User: The target is bacterial ferrous iron transport protein A: MRIQMTTLKELPVGGKALIRKVGGNPVLKKRLLIMGVVPGTRVSVDNVAPLGDPIDIALKGFHLSLRKEEAEFIEVEVL

The starting antibody Fv is: VH: QVQLQQSGSELVRPGASVKLSCKASGYTFIFYYMHWVKQRPGQGLEWIGTIFSGNGAAYYDEKFKNKATLTVDTSSSTAFMQLSSLTSEDSAVYFCTRDDYDDGSPWYFAYWGQGTLVTVSA VL: QAVVTQESALTTSPGETVTLTCRSSTGAVTDHIERNWVQEKPDHFFTGLIGDRNNRAPGVPARFSGSLIGHKAALTITGAQTEDESVYFCALITVDIDVFGGGTKLTVL

Predicted complex (target, then binder):
Amino acid sequence: MRIQMTTLKELPVGGKALIRKVGGNPVLKKRLLIMGVVPGTRVSVDNVAPLGDPIDIALKGFHLSLRKEEAEFIEVEVL
Amino acid sequence: QVQLQQSGSELVRPGASVKLSCKASGYTFIFYYMHWVKQRPGQGLEWIGTIFSGNGAAYYDEKFKNKATLTVDTSSSTAFMQLSSLTSEDSAVYFCTRDDYDDGSPWYFAYWGQGTLVTVSA
Amino acid sequence: QAVVTQESALTTSPGETVTLTCRSSTGAVTDHIERNWVQEKPDHFFTGLIGDRNNRAPGVPARFSGSLIGHKAALTITGAQTEDESVYFCALITVDIDVFGGGTKLTVL
Repeated sequence: MRIQMTTLKELPVGGKALIRKVGGNPVLKKRLLIMGVVPGTRVSVDNVAPLGDPIDIALKGFHLSLRKEEAEFIEVEVL
Repeated sequence: QVQLQQSGSELVRPGASVKLSCKASGYTFIFYYMHWVKQRPGQGLEWIGTIFSGNGAAYYDEKFKNKATLTVDTSSSTAFMQLSSLTSEDSAVYFCTRDDYDDGSPWYFAYWGQGTLVTVSA
Repeated sequence: QAVVTQESALTTSPGETVTLTCRSSTGAVTDHIERNWVQEKPDHFFTGLIGDRNNRAPGVPARFSGSLIGHKAALTITGAQTEDESVYFCALITVDIDVFGGGTKLTVL
């Protein structure tokens, strides 16, 4: 059995994952936490725009659009 | 340090509504999800739903979608659960509980309030 | 909808090793399913005990450990003490909903 770790940026459309770590500089981390992107939150990718940005994700109870620069700092465990 | 202080017990009639509160302290309220859990004697625990305190978005177990309404007041760091159209099946102890994610590893239901007893009396 | 099943009661003695289990009606409990254990002490005093695979909450003694045994989540208490007499709930965290077991009452005589 393998635990696969990646970033939210690399998760394909329809992919589901568990947020493990929110990285980046302190300003970005605080911004992501306030948006509801917190460790322990389950997420799925709804859509990726044609140029790969923004990335639309579903969280419990709501949806967000993220830029690639934000998503690359969100470490996830693939479910 | 993390504390969840719940409102006092309620004795209510069938068909009424009740609003329970959970006041949080010791952490930044808007960064966390809050769960609500029901406990009836001999029934174990039932997850009711979850609300993100930062934006008030709530998500419910299907059994509770038409029973419970979750809200937050960020100015007072308080989460609320309203239970509507009460019946004897709603008599239970209700808890608020918060997840944690120390060191990047989550554990769910890490901190609990003391519970609020709701008794629905015919 | 998933049903999470635990032993209703177990009895052990001080110094013995006891293992509580938690199974899901939807299939084997695997490393992809988050497994959490919560302890209830008298007067509805709940605390988180074990999270993730075996992440002990702060202050939880090392005698408590989480594992997988035979496709079930397991909580093992190695060298049980009288203070461990409690009700223990497992929670299995799925993609869609969080599901609790019915709880195991552990008696330590």

Model: All structures and outcomes here come from computation, not experiment.

User: Numbering each chain sequentially, I mark antibody residues H: or L: and leave target residues bare. L:R53 forms a salt bridge with E77 and sits near R20. Does R to Q at position L:53 undermine what the starting design does well?

Model: Yes, it is predicted to undermine it. No reliable pose emerges, but the salt bridge probably outweighs any repulsion from R20.

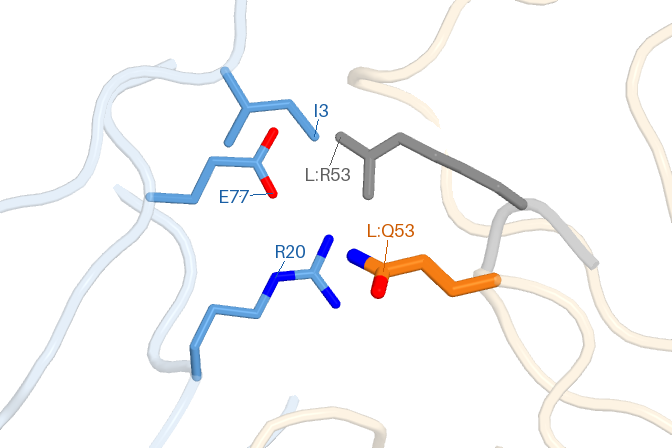
R to Q at position L:53 near R20 and E77, with the old side chain gray, the new orange and target residues blue. Dashes in these pictures mark polar contacts in a single prediction; some don't hold up in repeat predictions, and the text doesn't count them.

User: H:Y101 rests on V38 and P39, and L:T94 makes a backbone hydrogen bond to R42. Does Y to M at position H:101, with T to D at position L:94, enhance affinity?

Model: No, predicted affinity is comparable, so neither is kept. H:M101 meets P39 and G40, and the backbone bond switches to K60. L:E34 gains a salt bridge with R42 but leaves L18, and L:T30 leaves M1. Gains and losses may cancel.

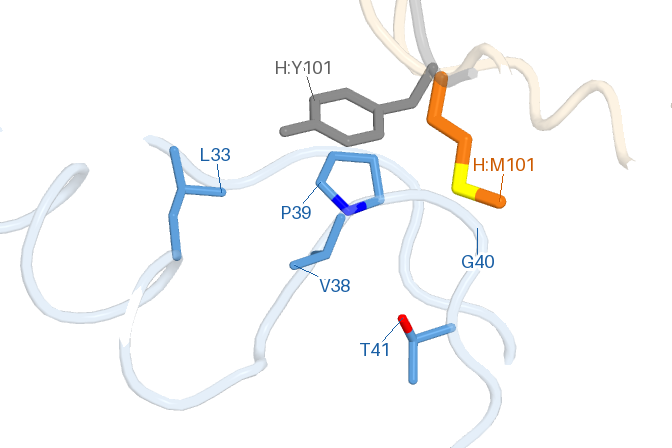
Y to M at position H:101 near V38, P39 and G40.

User: Is Y to F at position H:101, against the same V38 and P39, an improvement?

Model: No, it is a large predicted step backward, with no dependable pose. Only a hydroxyl is removed, and the contacts do not explain the drop.

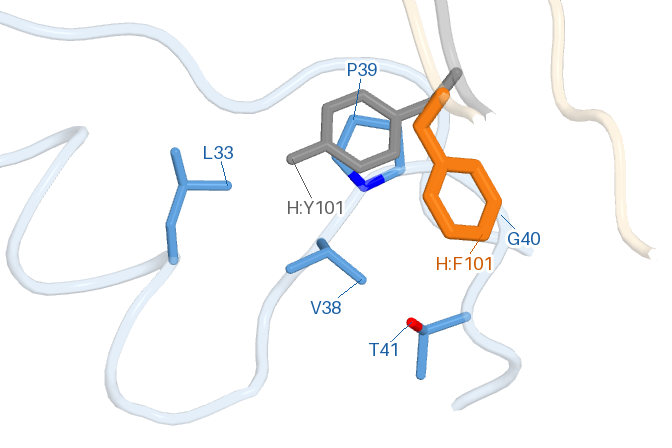
Y to F at position H:101 near V38 and P39, overlaid on the earlier pose.

User: H:N55 grazes F62, H:Y59 lies against K60, and L:D96 brushes K60. Do N to D at position H:55, Y to W at position H:59 and D to S at position L:96 undermine the running best?

Model: Yes, severely in the prediction, and the pose is uncertain. Tryptophan might crowd K60, but no single substitution can be blamed.

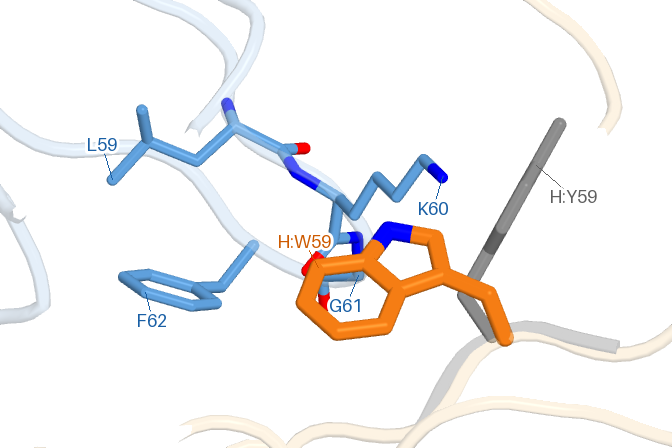
Y to W at position H:59 near K60 and F62, overlaid on the earlier pose.

User: H:Y59 touches K60, H:Y108 hydrogen-bonds to the G40 backbone, and L:D31 touches M1. Do Y to Q at position H:59, Y to P at position H:108 and D to R at position L:31 enhance affinity?

Model: No, predicted affinity is diminished, with no settled pose. Proline cannot reproduce tyrosine's hydrogen bond, which is one possible cause.

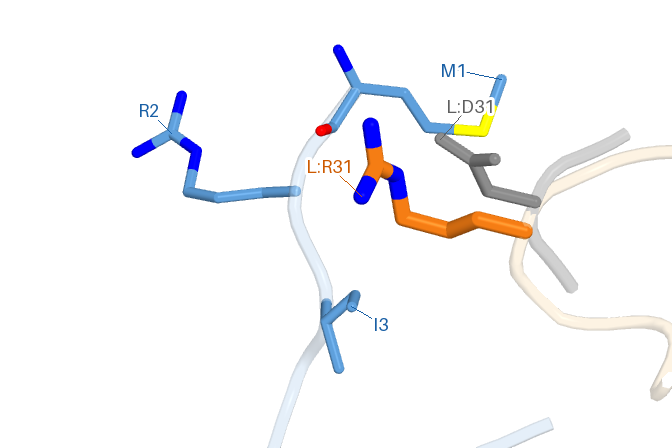
D to R at position L:31 near M1, R2 and I3.

User: H:Y33 hydrogen-bonds to the G36 backbone and contacts V38 and T41, H:A58 skims G61, and L:D31 meets M1. Is combining Y to V at position H:33, A to L at position H:58 and D to L at position L:31 an improvement?

Model: No, it is computed to be a large step backward. The pose is unresolved and the causes inseparable, though valine lacks tyrosine's reach and hydroxyl.

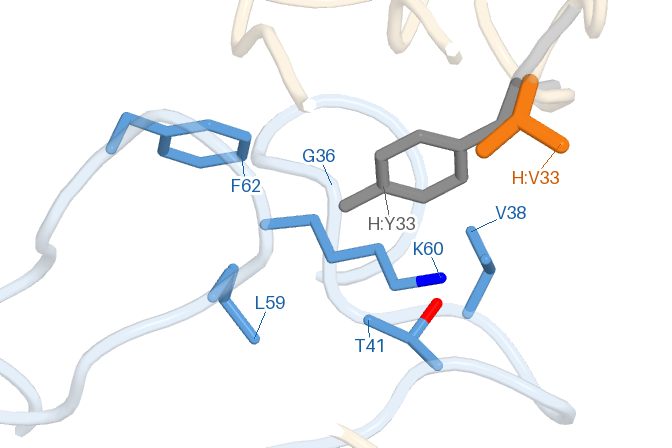
Y to V at position H:33 near G36, V38 and T41, overlaid on the earlier pose.

User: L:E34 touches L18, forms a salt bridge with R20 and lies near E77. Does E to L at position L:34 undermine the running best?

Model: No, it is predicted to build on it, and becomes the running best. Leucine keeps the L18 contact, while the salt bridge, the L:T30 contact with M1 and the L:I93 backbone bond to R42 disappear. Removing a negative charge beside E77 and hydrophobic L18 probably repays those losses.

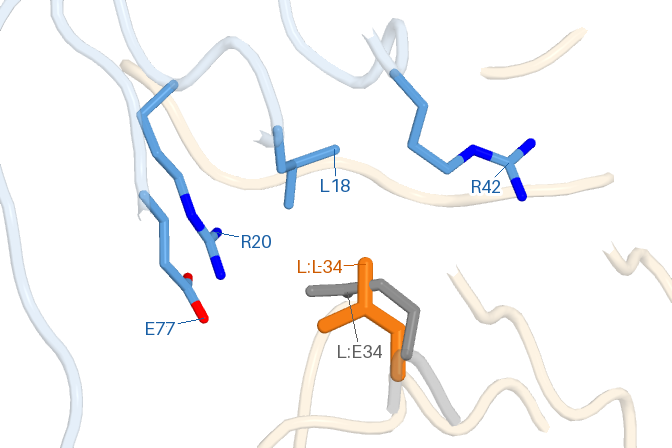
E to L at position L:34 near L18, R20 and E77.

User: H:Y108 covers G40 and bonds to its backbone. Does Y to P at position H:108 alone enhance affinity?

Model: No, predicted affinity is greatly diminished, with no trustworthy pose. Proline likely forfeits both interactions and may distort the loop.

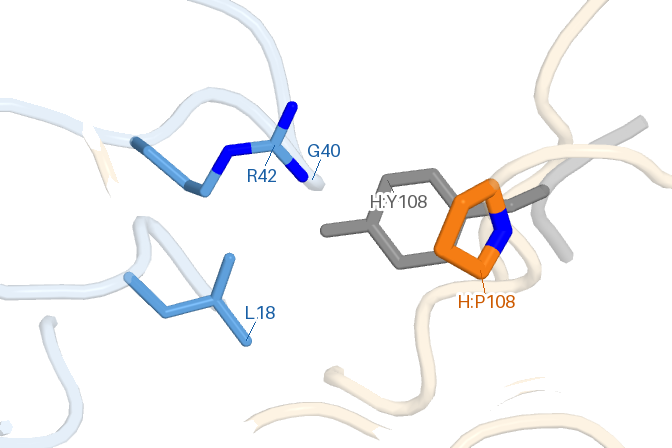
Y to P at position H:108 near L18, G40 and R42.

User: H:Y101 contacts V38 and P39, and L:L34 contacts L18. Is Y to E at position H:101, with L to Y at position L:34, an improvement?

Model: No, it is a predicted step backward, and the pose is unclear. A carboxylate may suit nonpolar V38 and P39 poorly, though this variant cannot separate the substitutions.

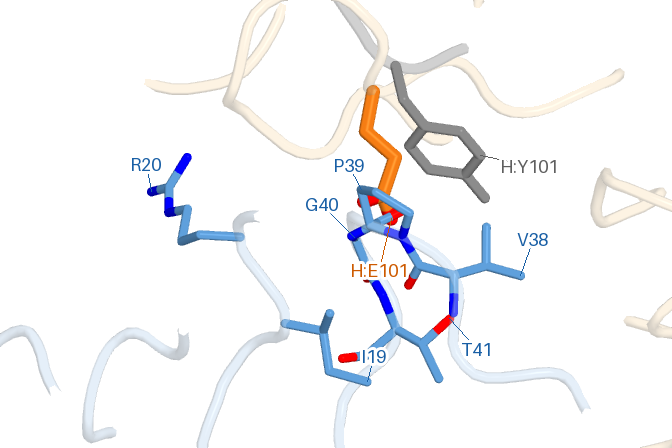
Y to E at position H:101 near V38 and P39, overlaid on the earlier pose.

User: H:F52 nestles against I34, M35, G36 and F62. Does F to G at position H:52 undermine the running best?

Model: Yes, it is predicted to undermine it badly, leaving no reliable pose. Without a side chain, glycine presumably leaves this hydrophobic patch uncovered.

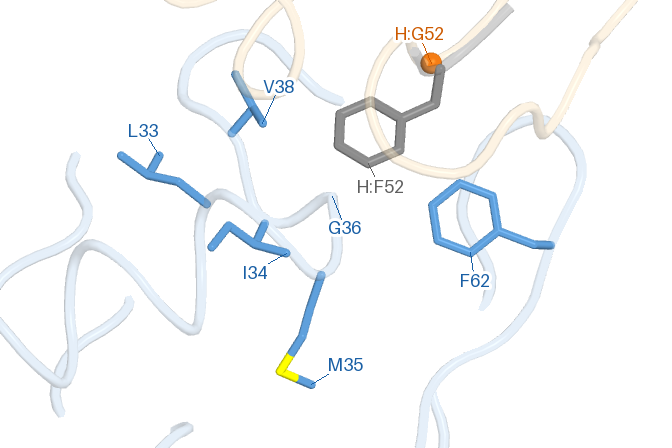
F to G at position H:52 near I34, M35 and F62, overlaid on the earlier pose.

User: Does Y to E at position H:108, replacing the ring that covers and bonds to G40, enhance affinity?

Model: No, computed affinity is greatly diminished, and the pose is uncertain. Since glutamate and proline both fare badly, losing tyrosine itself is probably what matters.

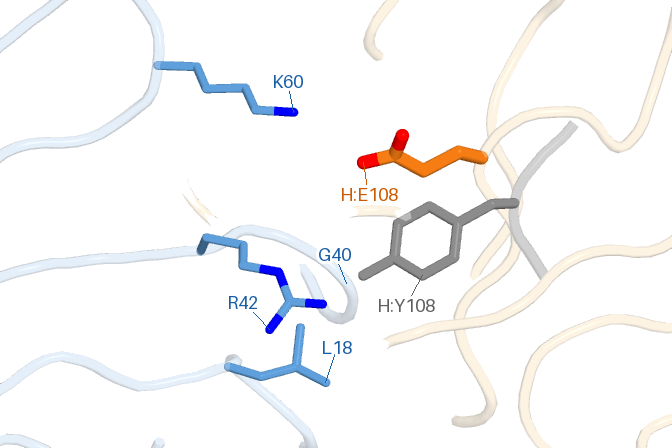
Y to E at position H:108 near G40 and R42.

User: H:Y101 rests on V38 and P39, while L:H32 grazes R2, V78 and L79. Is Y to W at position H:101, with H to R at position L:32, an improvement?

Model: Yes, a predicted improvement, and both carry forward. H:W101 keeps V38 and P39 and adds L33, while L:R32 only brushes L79. The larger ring plausibly covers more hydrophobic surface, but its contribution is not isolated.

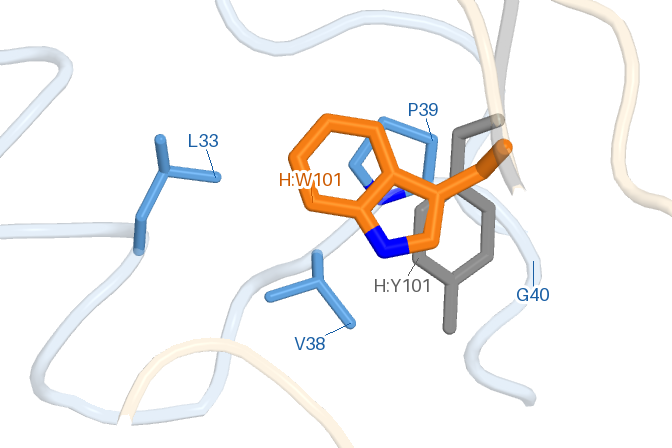
Y to W at position H:101 near L33, V38 and P39.

User: L:V95 sits against K16 and L79. Does V to F at position L:95 undermine the running best?

Model: No, it builds on it in the prediction and is kept. L:F95 contacts K16, R42, V43 and S44 and makes a backbone hydrogen bond to K60, while L:R32 gains a bond to the L79 backbone. The ring probably spans strand surface that valine cannot reach.

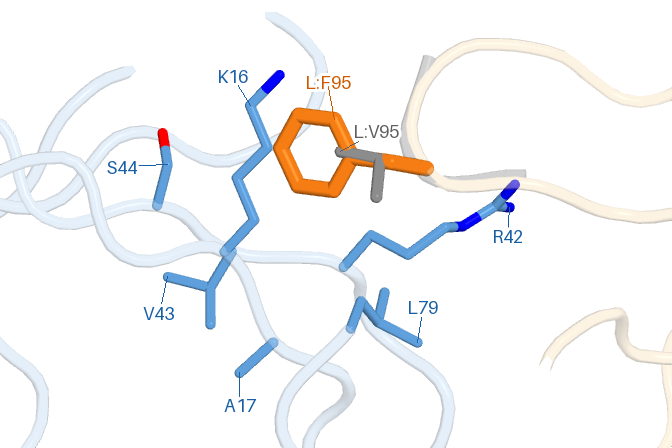
V to F at position L:95 near K16, R42, V43 and S44.

User: H:F52 contacts I34, M35, G36 and F62, H:P106 touches G40, and L:I97 skims R42 and K60. Do F to H at position H:52, P to V at position H:106 and I to D at position L:97 enhance affinity?

Model: Yes, predicted affinity is enhanced, and all three carry forward. H:H52 retains I34 and G36 and hydrogen-bonds to the L33 backbone, H:V106 covers P39 and G40, and L:D97 grazes R42. Elsewhere, H:I30 meets I34, H:N55 bonds to the M35 backbone and H:D103 pairs with K21, while H:Y33 and L:R32 lose packing against T41 and L79, respectively. The added polar interactions may explain the gain, which belongs to the substitutions jointly.

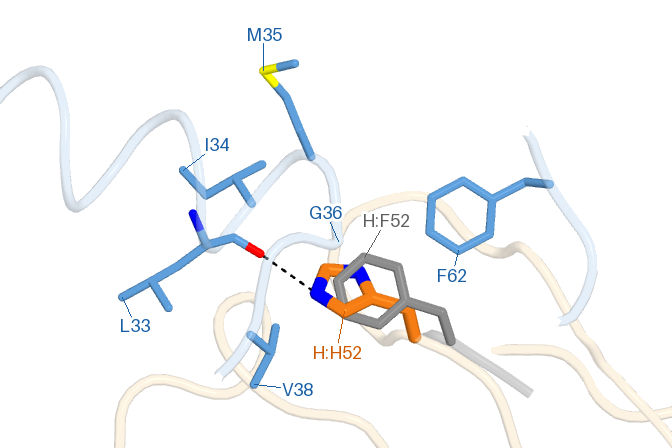
F to H at position H:52 near L33, I34 and G36.

User: H:F31 lies against K30, L33 and I34. Is F to Q at position H:31 an improvement?

Model: No, it is a large predicted step backward, without a dependable pose. Polar glutamine is probably a poor replacement for a ring on this largely nonpolar helix face.

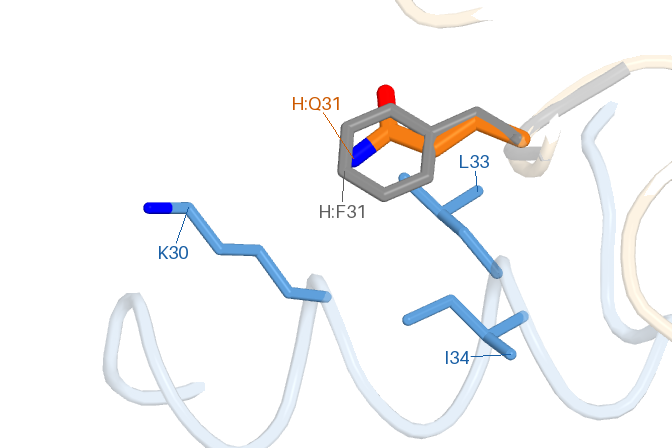
F to Q at position H:31 near K30, L33 and I34, overlaid on the earlier pose.

User: L:L34 touches L18. Does L to Y at position L:34 alone undermine the running best?

Model: No, it is predicted to keep pace, so leucine stays. Tyrosine retains L18, reaches L79 and hydrogen-bonds to E77, while H:Y33 regains T41. An uncharged side chain against L18 may matter more than these extra contacts.

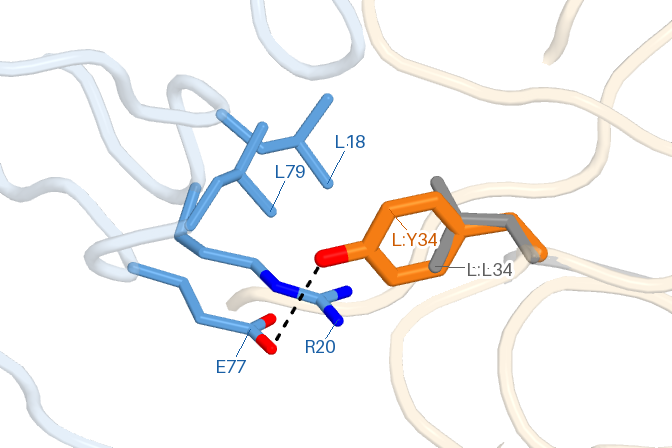
L to Y at position L:34 near L18, E77 and L79.

User: Which design is best overall?

Model: It carries H:H52, H:W101, H:V106, L:R32, L:L34, L:F95 and L:D97, and is predicted to bind far better than the start: VH: QVQLQQSGSELVRPGASVKLSCKASGYTFIFYYMHWVKQRPGQGLEWIGTIHSGNGAAYYDEKFKNKATLTVDTSSSTAFMQLSSLTSEDSAVYFCTRDDWDDGSVWYFAYWGQGTLVTVSA VL: QAVVTQESALTTSPGETVTLTCRSSTGAVTDRILRNWVQEKPDHFFTGLIGDRNNRAPGVPARFSGSLIGHKAALTITGAQTEDESVYFCALITFDDDVFGGGTKLTVL

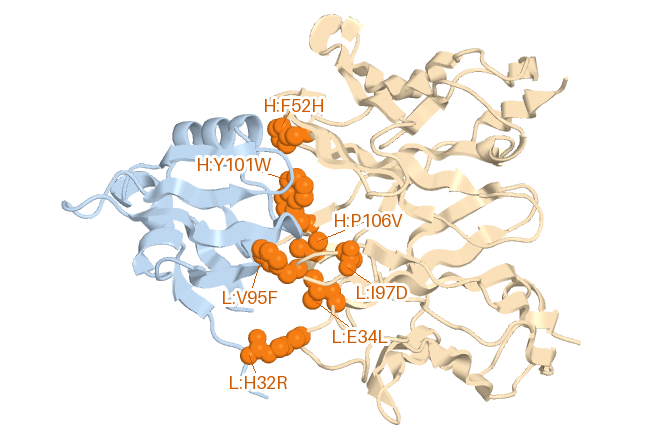
The final complex, with the target pale blue, the binder pale orange and changed side chains as orange spheres.

User: What does this target want from a binder?

Model: The predictions favor rings along the stretch from K30 to G40: phenylalanine at H:31 on the helix, tyrosine at H:108 bonding to G40, and a ring at H:52 against I34. Histidine at H:52, tryptophan at H:101, valine at H:106 and the H:Y33 bond to G36 also look suitable, though their evidence comes from combined substitutions.

On the light chain, they favor phenylalanine at L:95 across the strands, uncharged leucine or tyrosine at L:34 beside L18, and arginine at L:53 paired with E77.

They disfavor glutamine at H:31 or L:53, glycine at H:52, proline or glutamate at H:108, glutamate at L:34, and phenylalanine or probably glutamate at H:101.